# Mutations in an antibody Fv directed at a Fusobacterium YopX domain protein

The antibody Fv covers a loop-rich, largely acidic surface of a YopX protein domain-containing protein from Fusobacterium, including exposed aromatic side chains and parts of neighboring helices and strands.

Target sequence: MSFEVITVGIFKGSSYVITHIDDGRYNWYCGYVEVPKNHIYFEQHYDDINDIECHGGLTYSGYRFRDGAYYIGFDTNHFDSEPCNNVVFVENECLNIIDQLIKLNN

Starting Fv: VH: EVQLVQSGAEVKKPGESLKISCKGSGYRFYVSFLAWVRQMPGKGLEWMGMIDSYTSGTRYSPSFQGQVTISADKSITTAYLQWSSLKASDTAMYYCARFKSSSRYVLGYWGQGTLVTVSS VL: DIVMTQTPLSSPVTLGQPASISCRSSQSLVDSDGDNMLSWLQQRPGQPPRLLIYKASRRFSGVPDRFSGSGAGTDFTLKISRVEAEDVGVYYCMQSKEFPHTFGGGTKVEIK

The predicted pose of the binder on its target:
């Protein structure tokens, strides 16, 4: 099993991270978007986050990548995901999540 | 807000084709998985299959594989359920439903239903 | 296919009293993340189904707190703490642990 950070980026002041996972048989990507401390979804479990949309649904919430930083995330490990299983698609979804978080904070 | 608006009721004869629709609004259509559910008169719910509206990939219940076609047109935010040759036993209410945006495989939002009546 | 069995078939209840509905699955509904992939739906007369409970015990947005779900593995329960007139309808459990997703046969709740 290997885990690799492919992309670290900032969009509209928000951090995002893309990772690639290879378990020897299958591989997929994960996209992670930082939730600011002043956001209503800071420290919320992804099951309780009903107003953020991403392909395949949110599958991660937790502290990760640096001390005190909280992220929500999704992955391309779902049915019929081959067309979405690439960094370009995942990055675009991260940017879309960031836009949605910003809208909810206004 | 999320809305799924289905096409109107249909009265058909056996052997005719039919394509019913489910138009989504209030969300990014192409990021959602969408399912079709049958309810025969006086009966319970049956999961027919699903589609990823982005990829057009489908998964069918074995009972419905080869019996119907599920498709989508993301340019008009619409999913479809289609029969090439209707049978009287296809008389039922048909619902579309989309999954929750924050949890995988949880049917959070439902259309109003399309009644299909197939009789001689 | 995972078979979902609901009991009772019908539950006549006095207004303001509790109701309890059981759902059993032929296989465990625990997924690889440890979540119980069991939902409860309500279908009021003449209306489409609506989601009440997901992942066995999580209430969906806008669902009153008189609805609660419990259970794990293969045994699940929906409880309505104080039945109101608007709670009349058919309740379905549904598993989404594996394809095809499958429903229970339904439980009709009615006021006696």

Binder residues carry the prefix HC (heavy chain) or LC (light chain), and unprefixed residues belong to the target. Numbering is sequential along each chain. All structures and binding outcomes are computed predictions, not measurements.

## 1. HC Lys100Tyr

HC Lys100Tyr is predicted to bind far more weakly than the starting Fv, which remains the parent sequence. The CDR-H3 lysine hydrogen-bonds to Asn50 and the Asp47 backbone. The mutant cannot be placed reliably, but a bulky neutral ring plausibly suits this acidic patch less than a flexible cation.

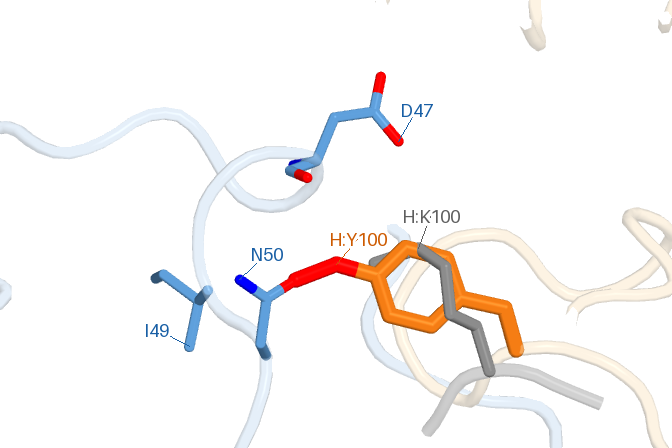
HC Lys100Tyr near Asp47 and Asn50, with the old side chain gray, the new one orange and target residues blue. Each close-up shows one of several predicted models, with close polar atoms joined by dashes; the discussion ignores those that don't recur across predictions.

## 2. HC Ser53Met and HC Arg98Lys

Together, HC Ser53Met and HC Arg98Lys give tighter predicted binding, and both are kept. HC residue 53 has no steady target contact before or after, while HC Lys98 preserves the salt bridge to Glu53. Elsewhere, HC Ser102 trades its Asn50 hydrogen bond for contacts with Tyr46. The contacts do not clearly explain the gain.

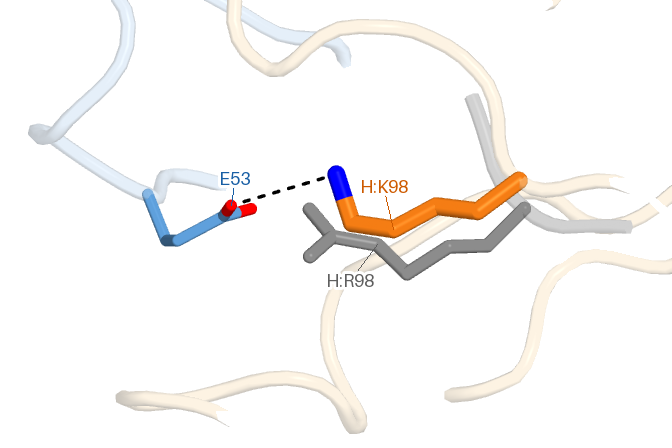
HC Arg98Lys beside Glu53.

## 3. HC Ser103Gly

HC Ser103Gly is predicted to bind more tightly and joins the parent sequence. The serine's hydrogen bond to Asp47 gives way to a backbone-to-backbone bond with Leu58. Glycine may let CDR-H3 settle closer to this target strand.

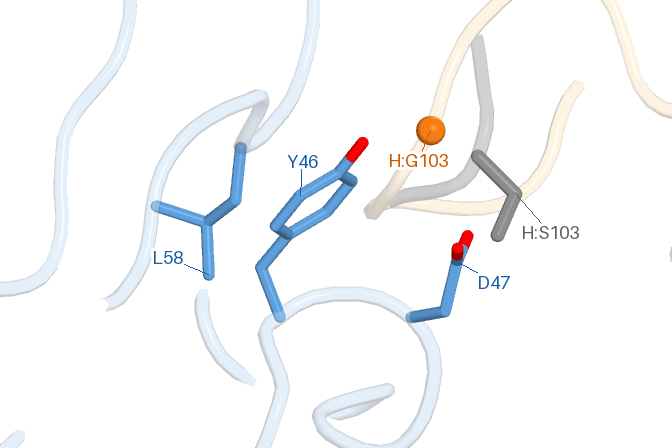
HC Ser103Gly with Tyr46, Asp47 and Leu58.

## 4. HC Gly57Lys and HC Ser101Gln

With HC Gly57Lys and HC Ser101Gln, predicted binding is far weaker, so neither is retained. In the parent sequence, HC Gly57 only grazes Phe79 and Asp80, whereas HC Ser101 hydrogen-bonds to the backbones of Asn50, Ile52 and Leu58. Either longer side chain could crowd its site, although no dependable model shows this.

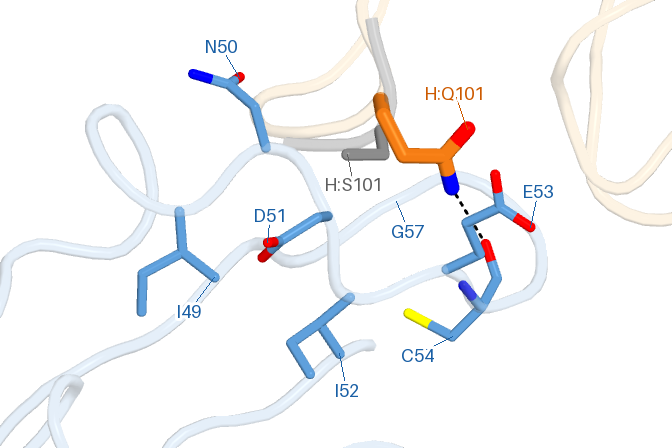
HC Ser101Gln among Asn50, Ile52 and Glu53.

## 5. HC Asp52Gln and HC Gly57Trp

The design combining HC Asp52Gln and HC Gly57Trp is predicted to bind much more weakly and is dropped. HC Asp52 hydrogen-bonds to His55 and touches Phe79, despite lying near the like-charged Asp80. The mutant's binding geometry is uncertain. Disturbed His55 contact or tryptophan's bulk may outweigh any relief of repulsion.

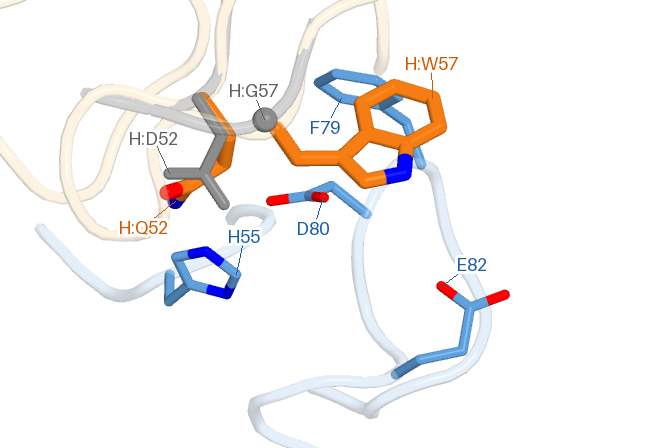
HC Asp52Gln and HC Gly57Trp, overlaid on the earlier design's pose near His55, Phe79 and Asp80.

## 6. HC Ile51Leu and HC Arg104Ser

HC Ile51Leu with HC Arg104Ser sharply weakens predicted binding, leaving the parent sequence unchanged. The isoleucine merely brushes Phe79, but the arginine forms a salt bridge with Asp75, bonds to the Asn77 backbone and rests against Thr59 and His78. Serine's lack of reach and charge is the likelier cause, though neither mutation is isolated and the complex cannot be modeled confidently.

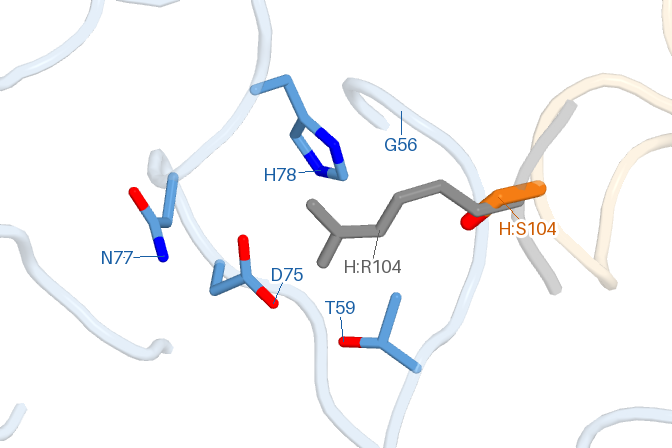
HC Arg104Ser with Asp75, Asn77 and His78.

## 7. HC Tyr27Thr and HC Tyr30Glu

The CDR-H1 pair HC Tyr27Thr and HC Tyr30Glu is predicted to bind more tightly and is carried forward. HC residue 27 touches Gln100 in both forms, and HC residue 30 stays without a steady partner. HC Arg104 regains a hydrogen bond to the Gly56 backbone, but no direct contact accounts for the improvement.

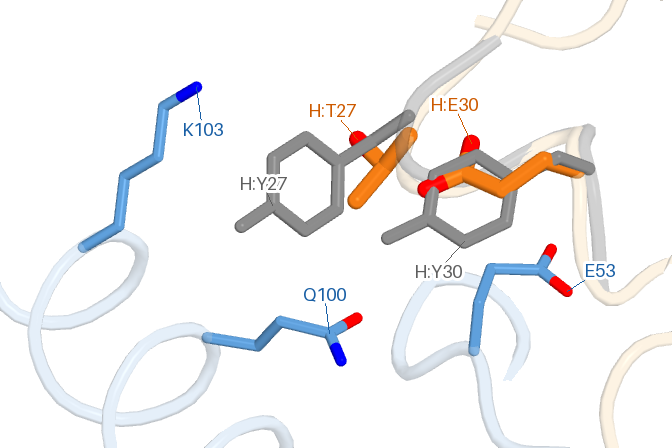
HC Tyr27Thr and HC Tyr30Glu with Glu53, Gln100 and Lys103.

## 8. HC Ser102Gly

HC Ser102Gly tightens predicted binding and is adopted. The serine touches Tyr46 and bonds to the Tyr46 and Ile49 backbones, whereas glycine uses its own backbone to bond with Ile49 and Asn50. HC Lys100 also gains a salt bridge to Asp47, suggesting that the trimmed loop seats its neighbors better.

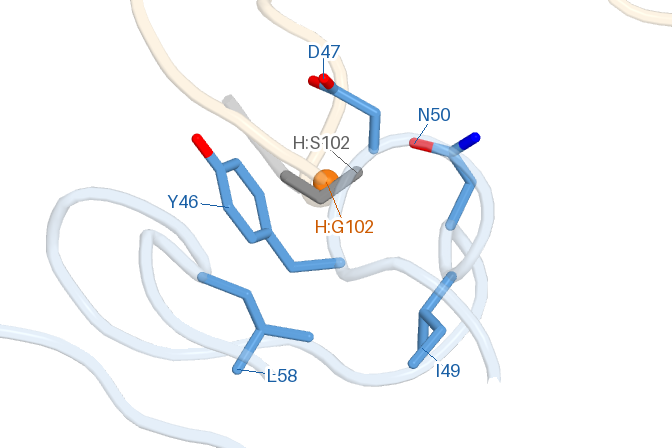
HC Ser102Gly near Tyr46, Ile49 and Asn50.

## 9. HC Ser101Gly and HC Tyr105Leu

Carrying HC Ser101Gly and HC Tyr105Leu, the Fv is predicted to bind more weakly, and the parent sequence stands. Glycine keeps the Leu58 backbone bond but loses the serine's bonds to Asn50 and Ile52. Leucine gives up the tyrosine's packing and hydrogen bond with Phe79. Either loss could contribute.

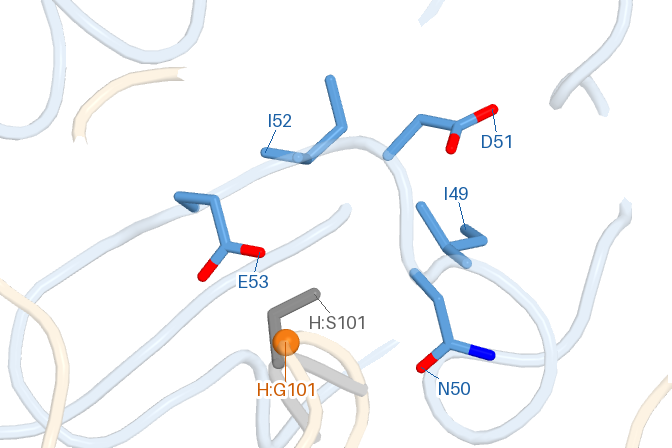
HC Ser101Gly beside Asn50, Ile52 and Glu53.

## 10. HC Gly102Ser and HC Gly103Ser

The reversions HC Gly102Ser and HC Gly103Ser make predicted binding far weaker, so the glycines stay. The serines recover bonds to Tyr46 and Asp47, but the glycines' backbone pairing with Ile49 and Leu58 disappears, as does the HC Lys100 salt bridge. Close backbone approach appears more valuable here than hydroxyl groups.

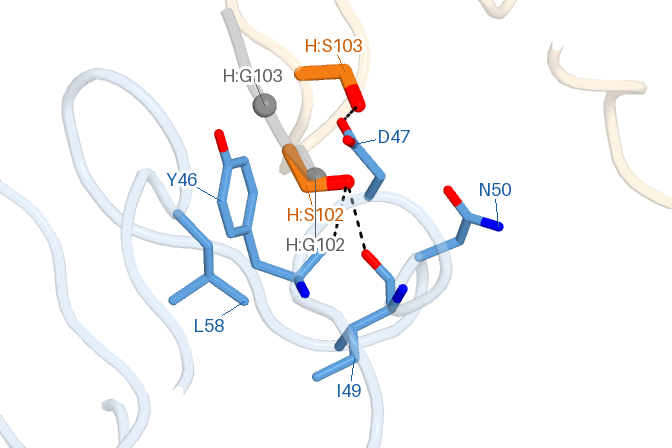
HC Gly102Ser and HC Gly103Ser with Tyr46, Asp47, Ile49 and Leu58.

## 11. HC Tyr54Phe and HC Gly57Phe

HC Tyr54Phe plus HC Gly57Phe is predicted to bind much more weakly and is discarded. HC Phe54 retains the contacts with His55, Cys84 and Phe89, and HC Phe57 now lies against Phe79 and Asp80. These local contacts do not explain the decline, although HC Lys100 loses its Asp47 salt bridge farther away.

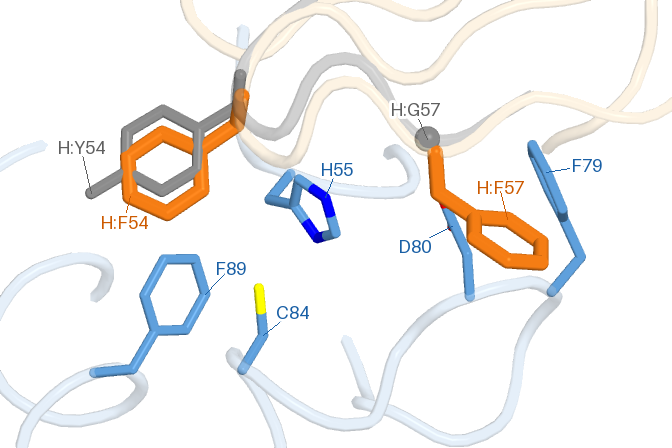
HC Tyr54Phe and HC Gly57Phe with His55, Phe79, Asp80 and Phe89.

## 12. HC Tyr105Trp

HC Tyr105Trp leaves predicted binding about the same and is not adopted. Tryptophan maintains contact with Phe79 without the tyrosine's hydrogen bond to its backbone. Since leucine loses this contact in design 9, an aromatic ring may matter more than the hydroxyl.

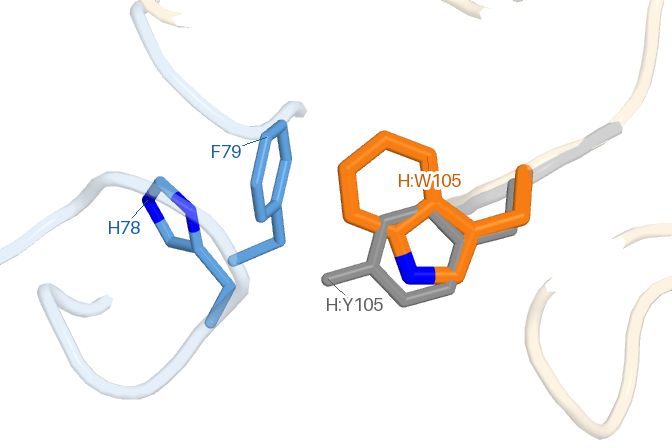
HC Tyr105Trp beside His78 and Phe79.

## 13. HC Arg28Leu

Predicted binding falls steeply with HC Arg28Leu, so arginine stays. Leucine still touches Glu53, Asn96 and Gln100 but cannot supply the Glu93 salt bridge or the hydrogen bond to the Glu53 backbone. Packing alone seems insufficient here.

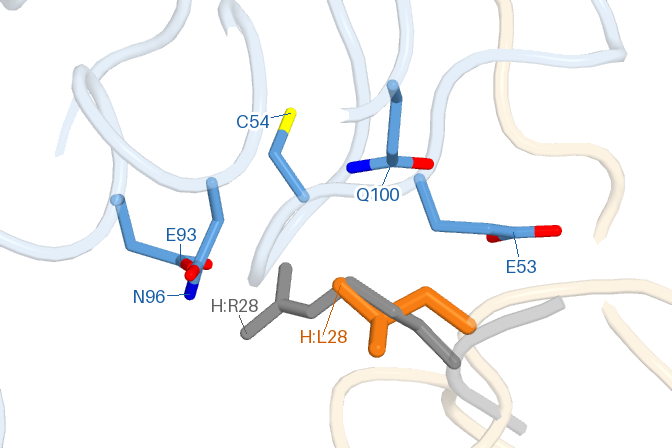
HC Arg28Leu with Glu53, Glu93, Asn96 and Gln100.

## 14. LC Arg58Glu

LC Arg58Glu is predicted to bind far more weakly and is not kept. The CDR-L2 arginine forms a salt bridge with Asp47, whereas glutamate makes no lasting contact and is probably repelled. Across the interface, HC Asp52 and HC Tyr54 also lose contact with His55.

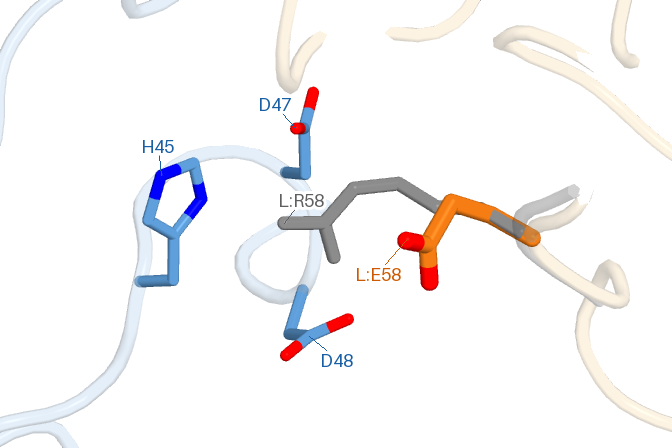
LC Arg58Glu near His45, Asp47 and Asp48.

## 15. HC Gly103Asn

HC Gly103Asn yields much weaker predicted binding, and glycine is retained. The backbone hydrogen bond moves from Leu58 to Gly56, while HC Lys100 loses its salt bridge and HC Ser101 its Asn50 bond. As with serine, a side chain here appears to displace the loop.

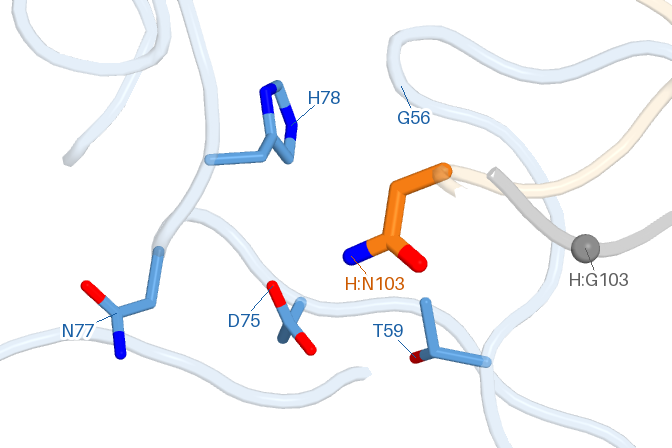
HC Gly103Asn near Gly56, Thr59 and Asp75, with the old binder overlaid on the new pose.

## What the target wants from a binder

Design 8 is the best overall and is predicted to bind far more tightly than the starting Fv. It carries HC Tyr27Thr, HC Tyr30Glu, HC Ser53Met, HC Arg98Lys, HC Ser102Gly and HC Ser103Gly.

Final Fv: VH: EVQLVQSGAEVKKPGESLKISCKGSGTRFEVSFLAWVRQMPGKGLEWMGMIDMYTSGTRYSPSFQGQVTISADKSITTAYLQWSSLKASDTAMYYCAKFKSGGRYVLGYWGQGTLVTVSS VL: DIVMTQTPLSSPVTLGQPASISCRSSQSLVDSDGDNMLSWLQQRPGQPPRLLIYKASRRFSGVPDRFSGSGAGTDFTLKISRVEAEDVGVYYCMQSKEFPHTFGGGTKVEIK

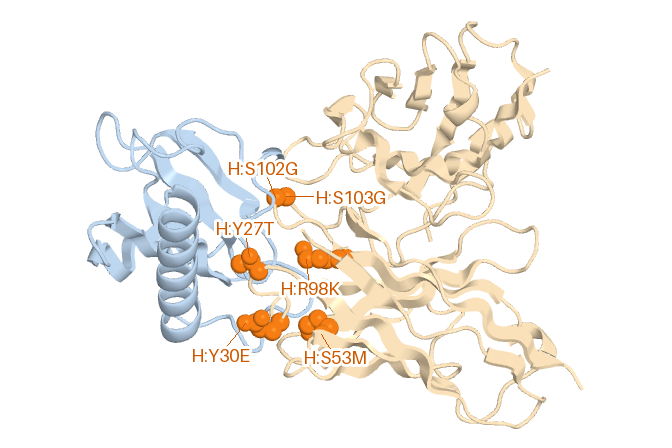
The final complex, with the target pale blue, the binder pale orange and side chains that differ from the start as orange spheres.

The predictions favor a CDR-H3 that lies close against the target backbone, with HC Gly102 and HC Gly103 pairing with Ile49 and Leu58, and probably a small hydrogen-bonding side chain at HC Ser101. They also favor cations facing the target's acids: HC Arg28 at Glu93, HC Lys100 and LC Arg58 at Asp47 and, on less direct evidence, HC Arg104 at Asp75 and HC Lys98 at Glu53. HC Phe33, HC Asp52 and HC Tyr54 surround His55, and either tyrosine or tryptophan at HC position 105 suits Phe79.

The models argue against removing or reversing those positive charges and against adding side chains at HC positions 102 and 103. Large residues at HC position 57 are also suspect, although they appear only alongside other mutations.